# Antibody replacements against a Bdellovibrionota 2Fe-2S ferredoxin-type domain-containing protein

Target sequence: MQIITIVGRASGREQKLEVPGEDYSQNLLFWLRDQGVTIASSCDGDGVCKRCYIQNGWLTCQMTVGEFLIQEPSGRIEVGYL

Starting Fv, numbered sequentially along VH and VL: VH: EVQLQQSGPELEKPGASVKISCKASGYTSTVPAINWVKQSNGKSLEWIGNIFPALGVASYNQKFKGRATLTVDKSSSTAYMQLKSLTSEDSAVYYCARPILGGSALAYWGQGTTLTVSS VL: DIQMTQSPASLSASVGETVTITCRASKNVRRFLAWYQQKQGKSPQLLVYNAKKLAEGVPSRFSGSGSGTQFSLKINSLQPEDFGSYYCQHTYGSPYTFGGGTKLEIK

Structure prediction before any mutation:
């Protein structure tokens, strides 16, 4: 079971989220929202607004949960406000 | 180009098990996921499950849970689907497929493996 | 599980005609919807992903539209190579279910 850790840059708070295997193919932006994590987007995940980015310039709306974990083995996602 | 080469046709008896292979070639430096799909009667498509080789995690459609097992060989870029306790309802063509980068739509498909289960 | 209801089940059309195939999801799948073409005796091939994005190499006479629970695949100016079967699939979350298919035959 992989873990995604959400880190709020402003607050310093952390939230650990367990990732079940059936979720790995889900869109990362919408998976995060289903977990209650707010990621900015004005295009509803279409990618055109470029607001859904996180650290290293990754766009959460353009990757799956599994792809993120492969690229970022630490599982850490930094957001401006948690 | 990514190519998925599946093992050849299988003929089995009810109650037996079968293991179908799917070897990826071409661009193999990253293999994000391998999906398996069943096609019955040349028409109905059913998602069986997938496996993420780098993460060592498989997930299954509940219809196949307990009978299907998805594995990978770490060194050969080869995925396997084992199906046990076969019945005639398992007679079908089985495909492996890889998703498009960044999503779950199945962009690359193997040629299919025909399984016939008869007494 | 999210059911995908595809219609029509079969369709006859002539070369040069424009046809539309529809797919309805039992739950909101946002834009996570794919379309596949399967020619007789061949593996399925991806046509459209994320409802409206064409896969590599797919002619522009194919177009996808819709979001939420209602989706369409439109084929303008049918060509002989377009006859075969078409399937939708939601890609929202596990299990990734397919529609029942549409067989497109030459009239």
């Amino acid at each position: 079971m992989q873990i995604i850790t959400i880190v709020g840059r402003a607050s310093g708070r952390e939230q650990k989220l367990e990732v079940p295997g059936e979720d790995y193919s889900q869109n990362l932006l919408f998976w995060l929202r289903d977990q209650g994590v707010t990621i900015a987007s004005s295009c509803d995940g279409d990618g055109v607004c470029k607001r859904c980015y996180i650290q290293n310039g990754w766009l959460t709306c353009q990757m799956t949960v599994g792809e993120f974990l492969i690229q970022e083995p630490s599982g850490r996602i930094e957001v401006g406000y948690l | 180009e990514v190519q998925l080469q599946q093992s050849g046709p299988e003929l089995e008896k009810p109650g037996a098990s079968v293991k179908i292979s799917c070897k990826a070639s071409g661009y193999t430096s990253t293999v994000p996921a391998i999906n398996w799909v069943k096609q019955s009667n040349g028409k109905s498509l059913e998602w069986i499950g997938n496996i993420f080789p780098a993460l060592g995690v498989a997930s299954y459609n509940q219809k196949f849970k307990g009978r299907a097992t998805l594995t990978v060989d770490k060194s050969s870029s080869t995925a396997y689907m084992q199906l046990k306790s076969l019945t005639s309802e398992d007679s079908a063509v089985y495909y492996c497929a890889r998703p498009i980068l960044g999503g779950s739509a199945l962009a690359y498909w193997g040629q299919g493996t025909t399984l016939t289960v008869s007494s | 599980d999210i059911q995908m209801t595809q219609s029509p089940a079969s369709l006859s059309a002539s070369v040069g005609e424009t046809v539309t195939i529809t797919c309805r999801a039992s739950k909101n799948v946002r834009r996570f919807l794919a379309w596949y073409q399967q020619k007789q005796g061949k593996s399925p091939q991806l046509l459209v992903y994320n409802a409206k994005k064409l896969a590599e190499g797919v002619p522009s006479r194919f177009s996808g539209s819709g979001s939420g629970t209602q989706f369409s695949l439109k084929i303008n100016s049918l060509q002989p190579e377009d006859f075969g079967s078409y399937y939708c699939q939601h890609t929202y979350g596990s299990p990734y279910t397919f529609g029942g298919g549409t067989k497109l035959e030459i009239k």

All structures and outcomes here are computed predictions, not laboratory measurements.

## Step 1

VH L55Y replaces a leucine resting on target Tyr24 and Ile70, while VH I100V shortens a residue grazing target Glu67. This form is predicted to grip about as tightly as the starting design, which remains the template.

VH Tyr55 trades target Ile70 for Gln2 and Leu69, hydrogen-bonding to the latter's backbone, while VL Lys52 loses its salt bridge to target Asp46. Gains and losses may cancel.

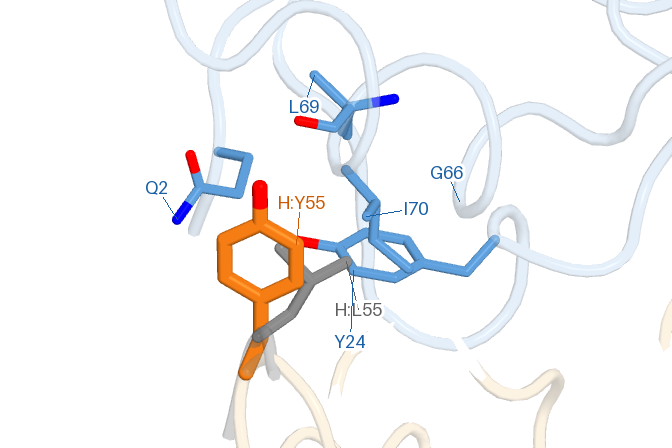
VH L55Y (old side chain gray, new orange) beside target Tyr24, Leu69 and Ile70 (blue). Only one of the repeated predictions is pictured each time, with dashes for its possible hydrogen bonds; a bond that most other predictions lack is treated as absent in the text.

## Step 2

VH L101P and VL G93R change residues that brush target Glu67 and Gln26, respectively. After both, the binder is expected to gain affinity, and it becomes the template.

Both contacts stay marginal. VH Leu55 adds target Gly66 and the VL Lys52 salt bridge disappears, which does not readily explain the gain.

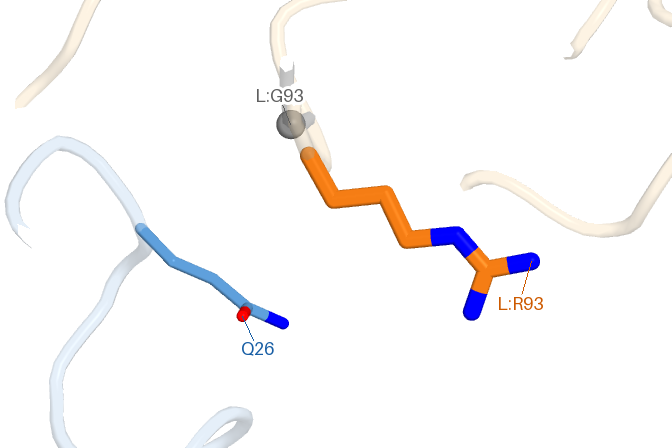
VL G93R beside target Gln26.

## Step 3

VH A54Q and VH S59L enlarge small residues lying against target Ile70 and Glu22, respectively. Judged against the template, the pair diminishes predicted binding.

Both contacts persist and VH Leu59 adds target Gly21, but VL Ser94 leaves target Glu22. Leucine may be a poor neighbour for that carboxylate.

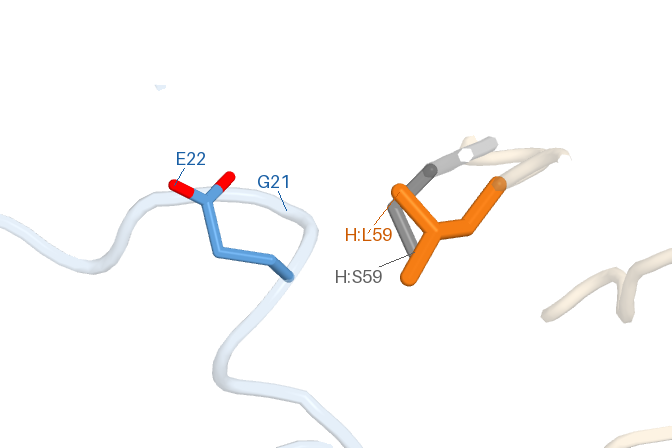
VH S59L beside target Gly21 and Glu22.

## Step 4

VH G102L replaces a glycine whose backbone hydrogen-bonds to target Glu67, and VL Y96R removes a ring resting on target Ser25. This form is predicted to grip far less tightly.

The hydrogen bond and the packing both vanish. The VH loop may need glycine to approach closely, and flexible arginine probably substitutes poorly for a flat ring.

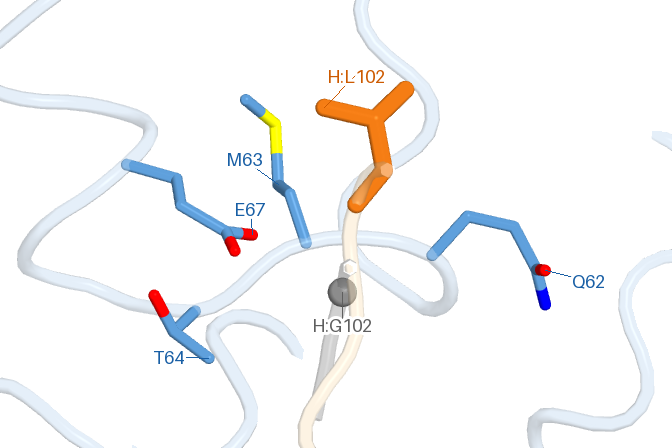
VH G102L near target Gln62, Met63 and Glu67.

## Step 5

VH F52Y adds a hydroxyl to the ring contacting target Tyr24, Ser25 and Gly66, and VL S94Y enlarges a serine touching target Glu22. Afterwards, the binder shows a large computed loss in affinity.

Both tyrosines hydrogen-bond to target Ser25, and VH Tyr52 also bonds to target Thr64 and the Tyr24 backbone, but VH Leu55 and VH Ser59 each lose a contact. The new bonds may not repay the cost of burying hydroxyls and displacing neighbours.

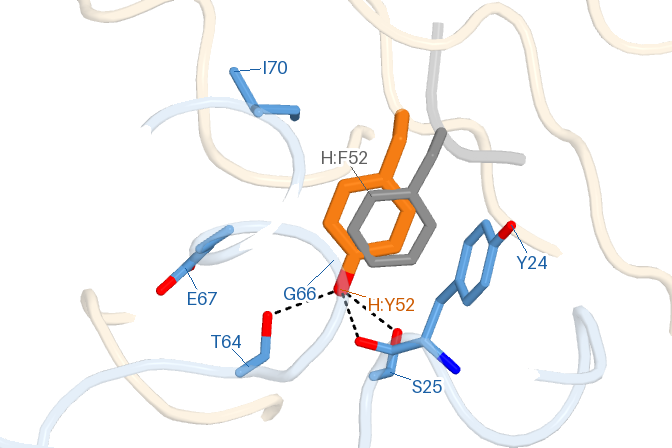
VH F52Y among target Tyr24, Ser25 and Thr64.

## Step 6

VH F52G and VH L55P replace residues that both contact target Tyr24 and Gly66, while VL K53E reverses a charge paired with target Asp46. Relative to the template, predicted binding is greatly diminished.

The complex cannot be modelled reliably, so its contacts are unknown. Lost hydrophobic packing and charge repulsion are plausible causes.

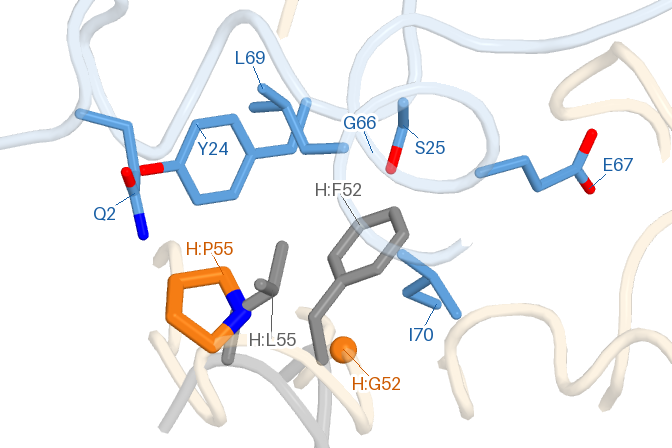
VH L55P and VH F52G with target Tyr24, Gly66 and Ile70.

## Step 7

VH S59N and VL S94T enlarge two serines touching target Glu22. This form is expected to grip less tightly.

VH Asn59 hydrogen-bonds to the target backbone at Gly21 and Glu22, but VL Thr94 keeps little contact, and VH Phe52 and VH Leu55 leave target Gly66. Extra bulk here may disturb nearby packing.

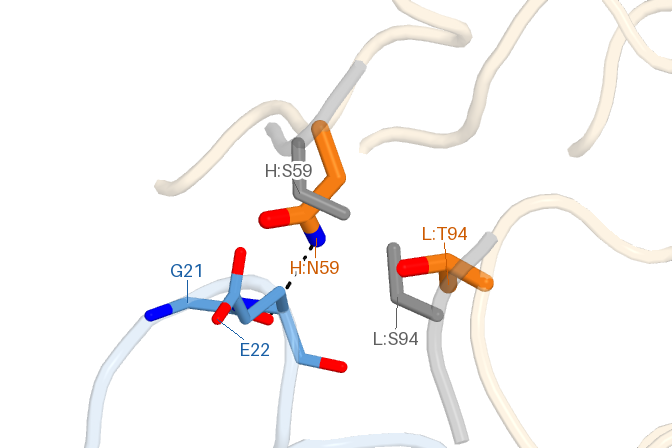
VH S59N and VL S94T beside target Gly21 and Glu22.

## Step 8

VH V57I extends a residue on target Tyr24, and VH P101V replaces one grazing target Glu67. After these replacements, predicted affinity is about level with the template, which is kept.

Both positions keep their contacts, suggesting tolerance for modest hydrophobic changes.

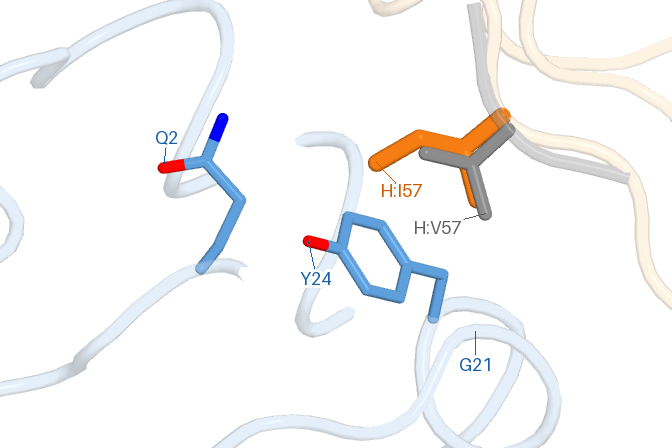
VH V57I near target Gly21 and Tyr24.

## Step 9

VH T30D alters a residue skimming target Gln71, VH F52L removes the ring on target Tyr24, Ser25 and Gly66, and VL S94Y enlarges a neighbour of target Glu22. Against the template, modelled binding falls sharply.

No dependable arrangement emerges. The missing ring is one suspect, but VL S94Y also features in step 5's loss.

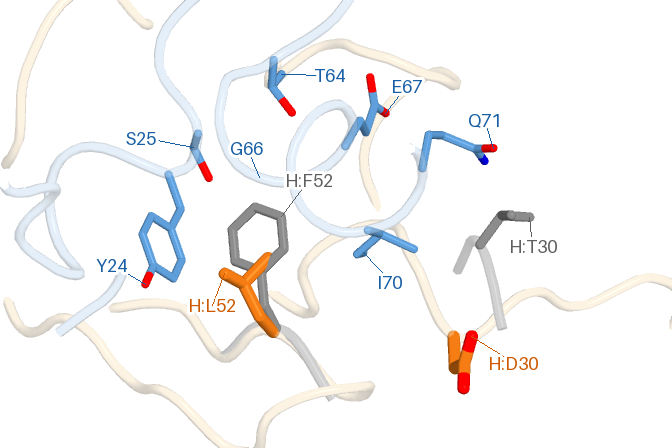
VH F52L and VH T30D, laid onto the template's pose, near target Tyr24, Gly66 and Gln71.

## Step 10

VH L55F replaces the leucine on target Tyr24, Gly66 and Ile70, and VL R31Y replaces an arginine scarcely reaching target Asp44. This form is predicted to grip more tightly and becomes the template.

VH Phe55 spans target Gln2, Tyr24, Leu69 and Ile70. VL Tyr31 lies against target Phe30 and Gly45, hydrogen-bonding to the glycine's backbone. Either ring may help by covering more nonpolar surface.

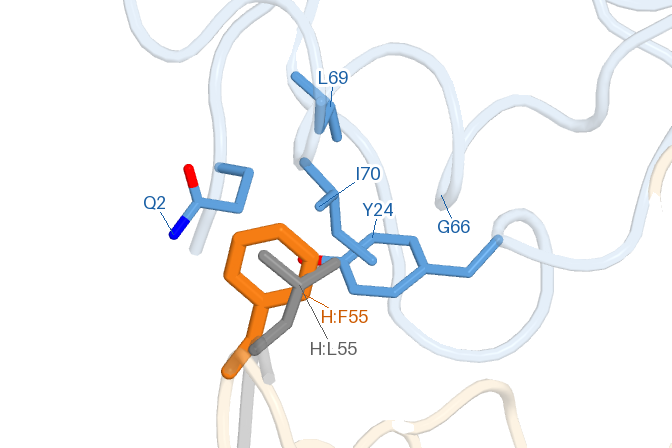
VH L55F among target Gln2, Tyr24, Leu69 and Ile70.

## Step 11

VH P32L replaces a proline without steady contact, VH F52W enlarges the ring now on target Tyr24 and Gly66, and VL F32L trims a residue on target Asn27 and Phe30. After all three, the binder gains predicted affinity and becomes the template.

VH Trp52 adds target Ser25, Glu67 and Ile70, with a hydrogen bond to the serine. VH Leu32 reaches target Glu67, VL Leu32 keeps its partners, and VL Arg30 forms a salt bridge with target Asp34. The broad indole plausibly contributes, though its effect is not isolated.

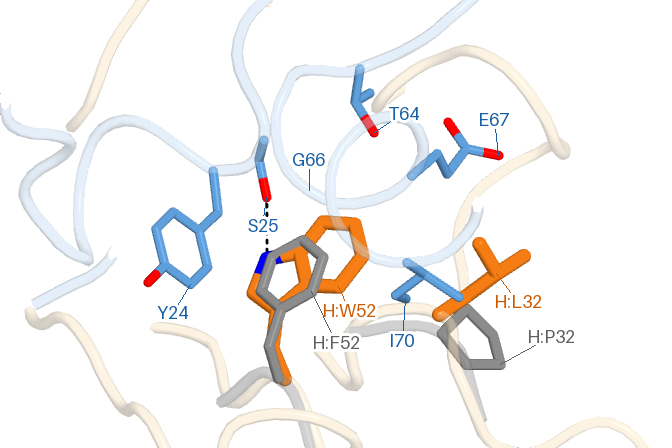
VH F52W and VH P32L with target Tyr24, Ser25, Glu67 and Ile70.

## Step 12

VH G103T changes a glycine brushing target Thr64 and Glu67, and VL Y96F removes the hydroxyl from the ring on target Ser25. Judged against the template, predicted binding hardly changes, so neither is adopted.

VL Phe96 still covers that serine, suggesting that the ring matters more than its hydroxyl.

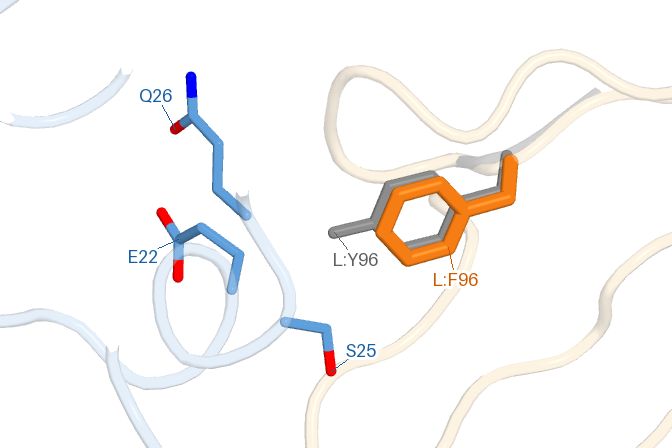
VL Y96F beside target Ser25.

## Step 13

VH V31N replaces a valine against target Ile70, and VL Y92N replaces a tyrosine hydrogen-bonded to target Asp34. This form is expected to grip about as tightly, and the template stays.

Both interactions fade, so neither appears essential.

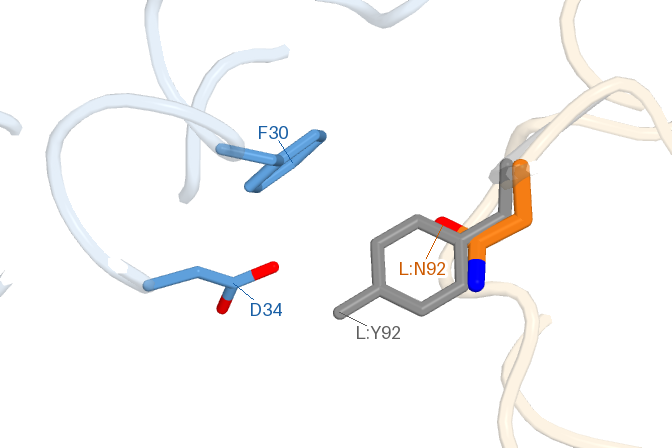
VL Y92N near target Phe30 and Asp34.

## Step 14

VH F55Y modifies the ring spanning target Gln2, Tyr24, Gly66, Leu69 and Ile70, while VH V57F enlarges a residue on target Gly21 and Tyr24. Afterwards, computed affinity roughly matches the template, which stands.

VH Tyr55 loses target Leu69 but hydrogen-bonds to the target's Gly66 backbone, perhaps an even trade. VH Phe57 finds no new partners.

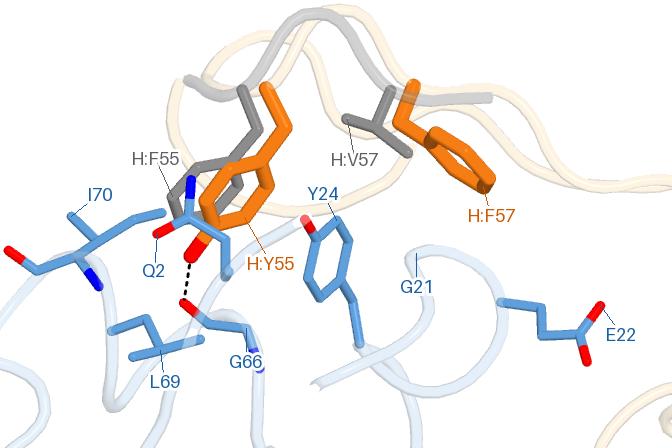
VH F55Y and VH V57F near target Gly21, Tyr24 and Gly66.

## Step 15

VH V31N, VL S94V and VL Y96F alter residues that respectively touch target Ile70, graze Glu22 and cover Ser25. Compared with the template, they leave predicted binding much the same and are set aside.

VH Asn31 loosens its contact, VL Val94 settles against target Glu22, and VL Phe96 keeps its partner. These small shifts may balance.

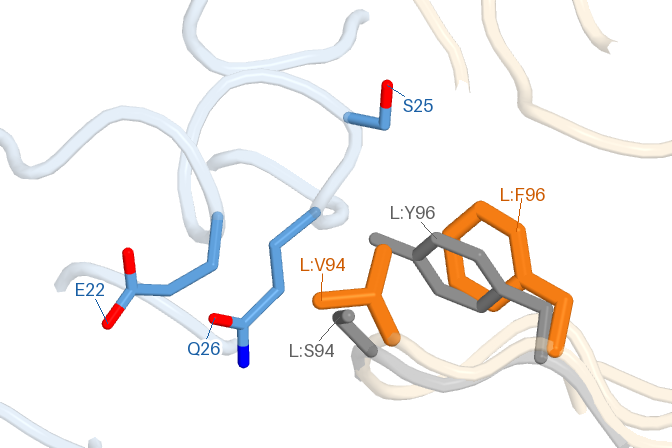
VL Y96F and VL S94V beside target Glu22 and Ser25.

## Step 16

VH G103N changes the glycine near target Thr64 and Glu67, and VL Y31H replaces the ring now on target Phe30, Gly45 and Asp46. This form's modelled grip is about the same, so the template holds.

VH Asn103 stays peripheral. VL His31 keeps target Phe30 and Gly45 and bonds to the glycine's backbone, apparently standing in for tyrosine.

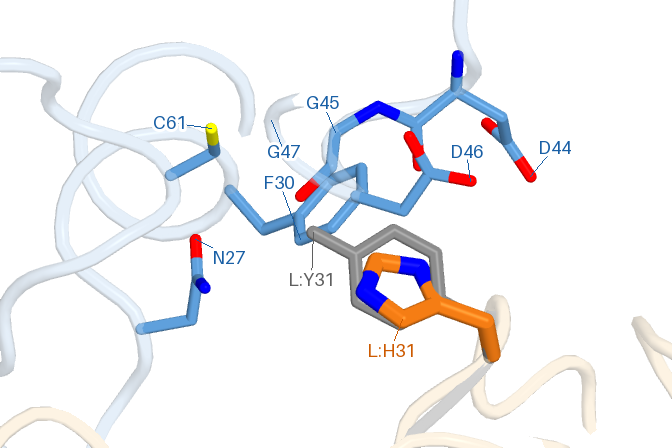
VL Y31H near target Phe30, Gly45 and Asp46.

## Step 17

VH L32D replaces the leucine on target Glu67, and VL Y31V removes the ring on target Phe30, Gly45 and Asp46. After both, affinity is predicted to be near parity, leaving the template in place.

Both positions lose their packing, while VL Lys53 gains packing and a hydrogen bond to the backbone at target Asp46. That may compensate, or the lost contacts may matter little.

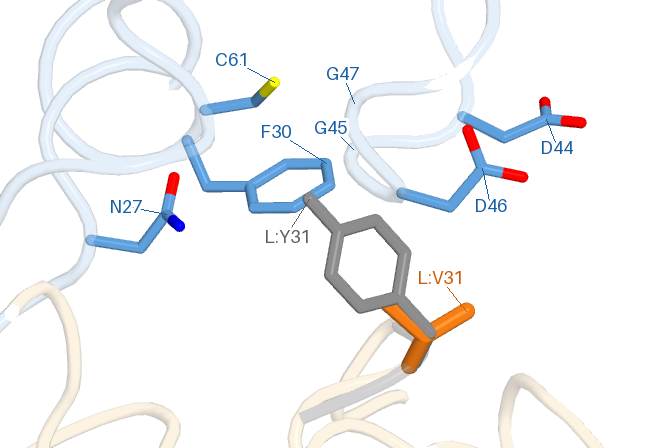
VL Y31V near target Phe30, Asp44 and Gly45.

## Step 18

VH L32Q replaces the same leucine on target Glu67, and VL K52R changes a lysine just reaching target Asp46. Judged against the template, predicted binding is essentially unchanged, and neither is kept.

VH Gln32 hydrogen-bonds to target Glu67, perhaps offsetting the lost packing. VL Arg52 makes no lasting contact.

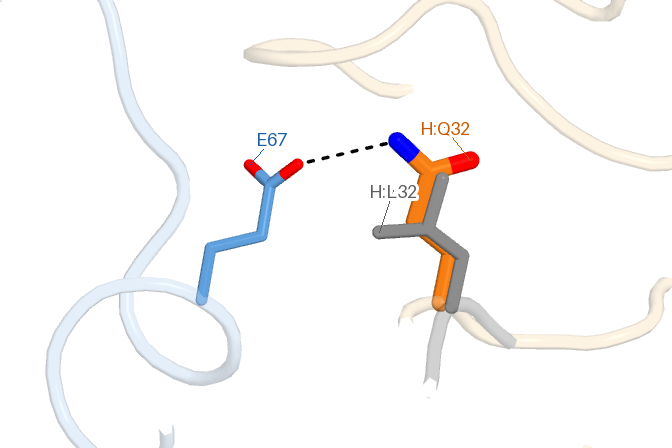
VH L32Q beside target Glu67.

## The resulting design

The best design comes from step 11. It carries P32L, F52W, L55F and L101P in VH, and R31Y, F32L and G93R in VL. It is predicted to bind far better than the start, with a confidently modelled interface.

Final sequence: VH: EVQLQQSGPELEKPGASVKISCKASGYTSTVLAINWVKQSNGKSLEWIGNIWPAFGVASYNQKFKGRATLTVDKSSSTAYMQLKSLTSEDSAVYYCARPIPGGSALAYWGQGTTLTVSS VL: DIQMTQSPASLSASVGETVTITCRASKNVRYLLAWYQQKQGKSPQLLVYNAKKLAEGVPSRFSGSGSGTQFSLKINSLQPEDFGSYYCQHTYRSPYTFGGGTKLEIK

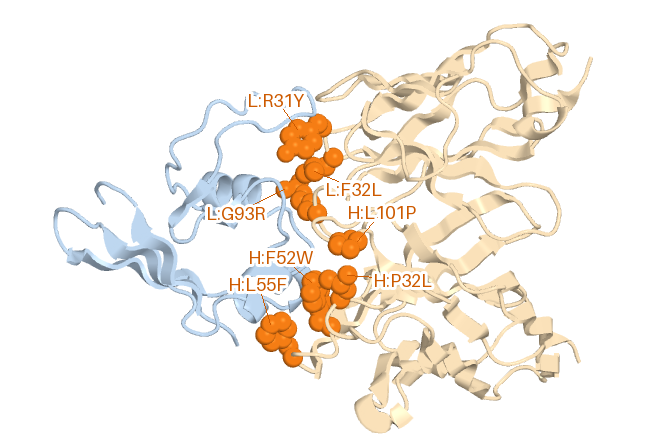
The final complex, with target pale blue, binder pale orange and changed side chains as orange spheres.

## What this target wants

The predictions favor broad aromatic side chains over target Tyr24, Gly66 and Ile70: tryptophan at VH 52, and phenylalanine or tyrosine at VH 55. Target Ser25 takes hydrogen bonds from VH Asn50, VH Trp52 and VH Ser104, and suits either tyrosine or phenylalanine at VL 96. Glycine at VH 102 preserves a backbone bond to target Glu67, and serine at VH 59 suits target Glu22. VL 30 to 32 cover target Phe30, although VL 31 tolerates variety, as do VH 32, 57 and 103.

The predictions disfavor glycine, leucine or tyrosine at VH 52, proline at VH 55, bulk at VH 59 or 102, glutamate at VL 53, tyrosine at VL 94 and arginine at VL 96. Each appears only alongside other replacements, so individual blame is uncertain. Overall, they favor preserving close packing over adding hydrogen bonds at its expense.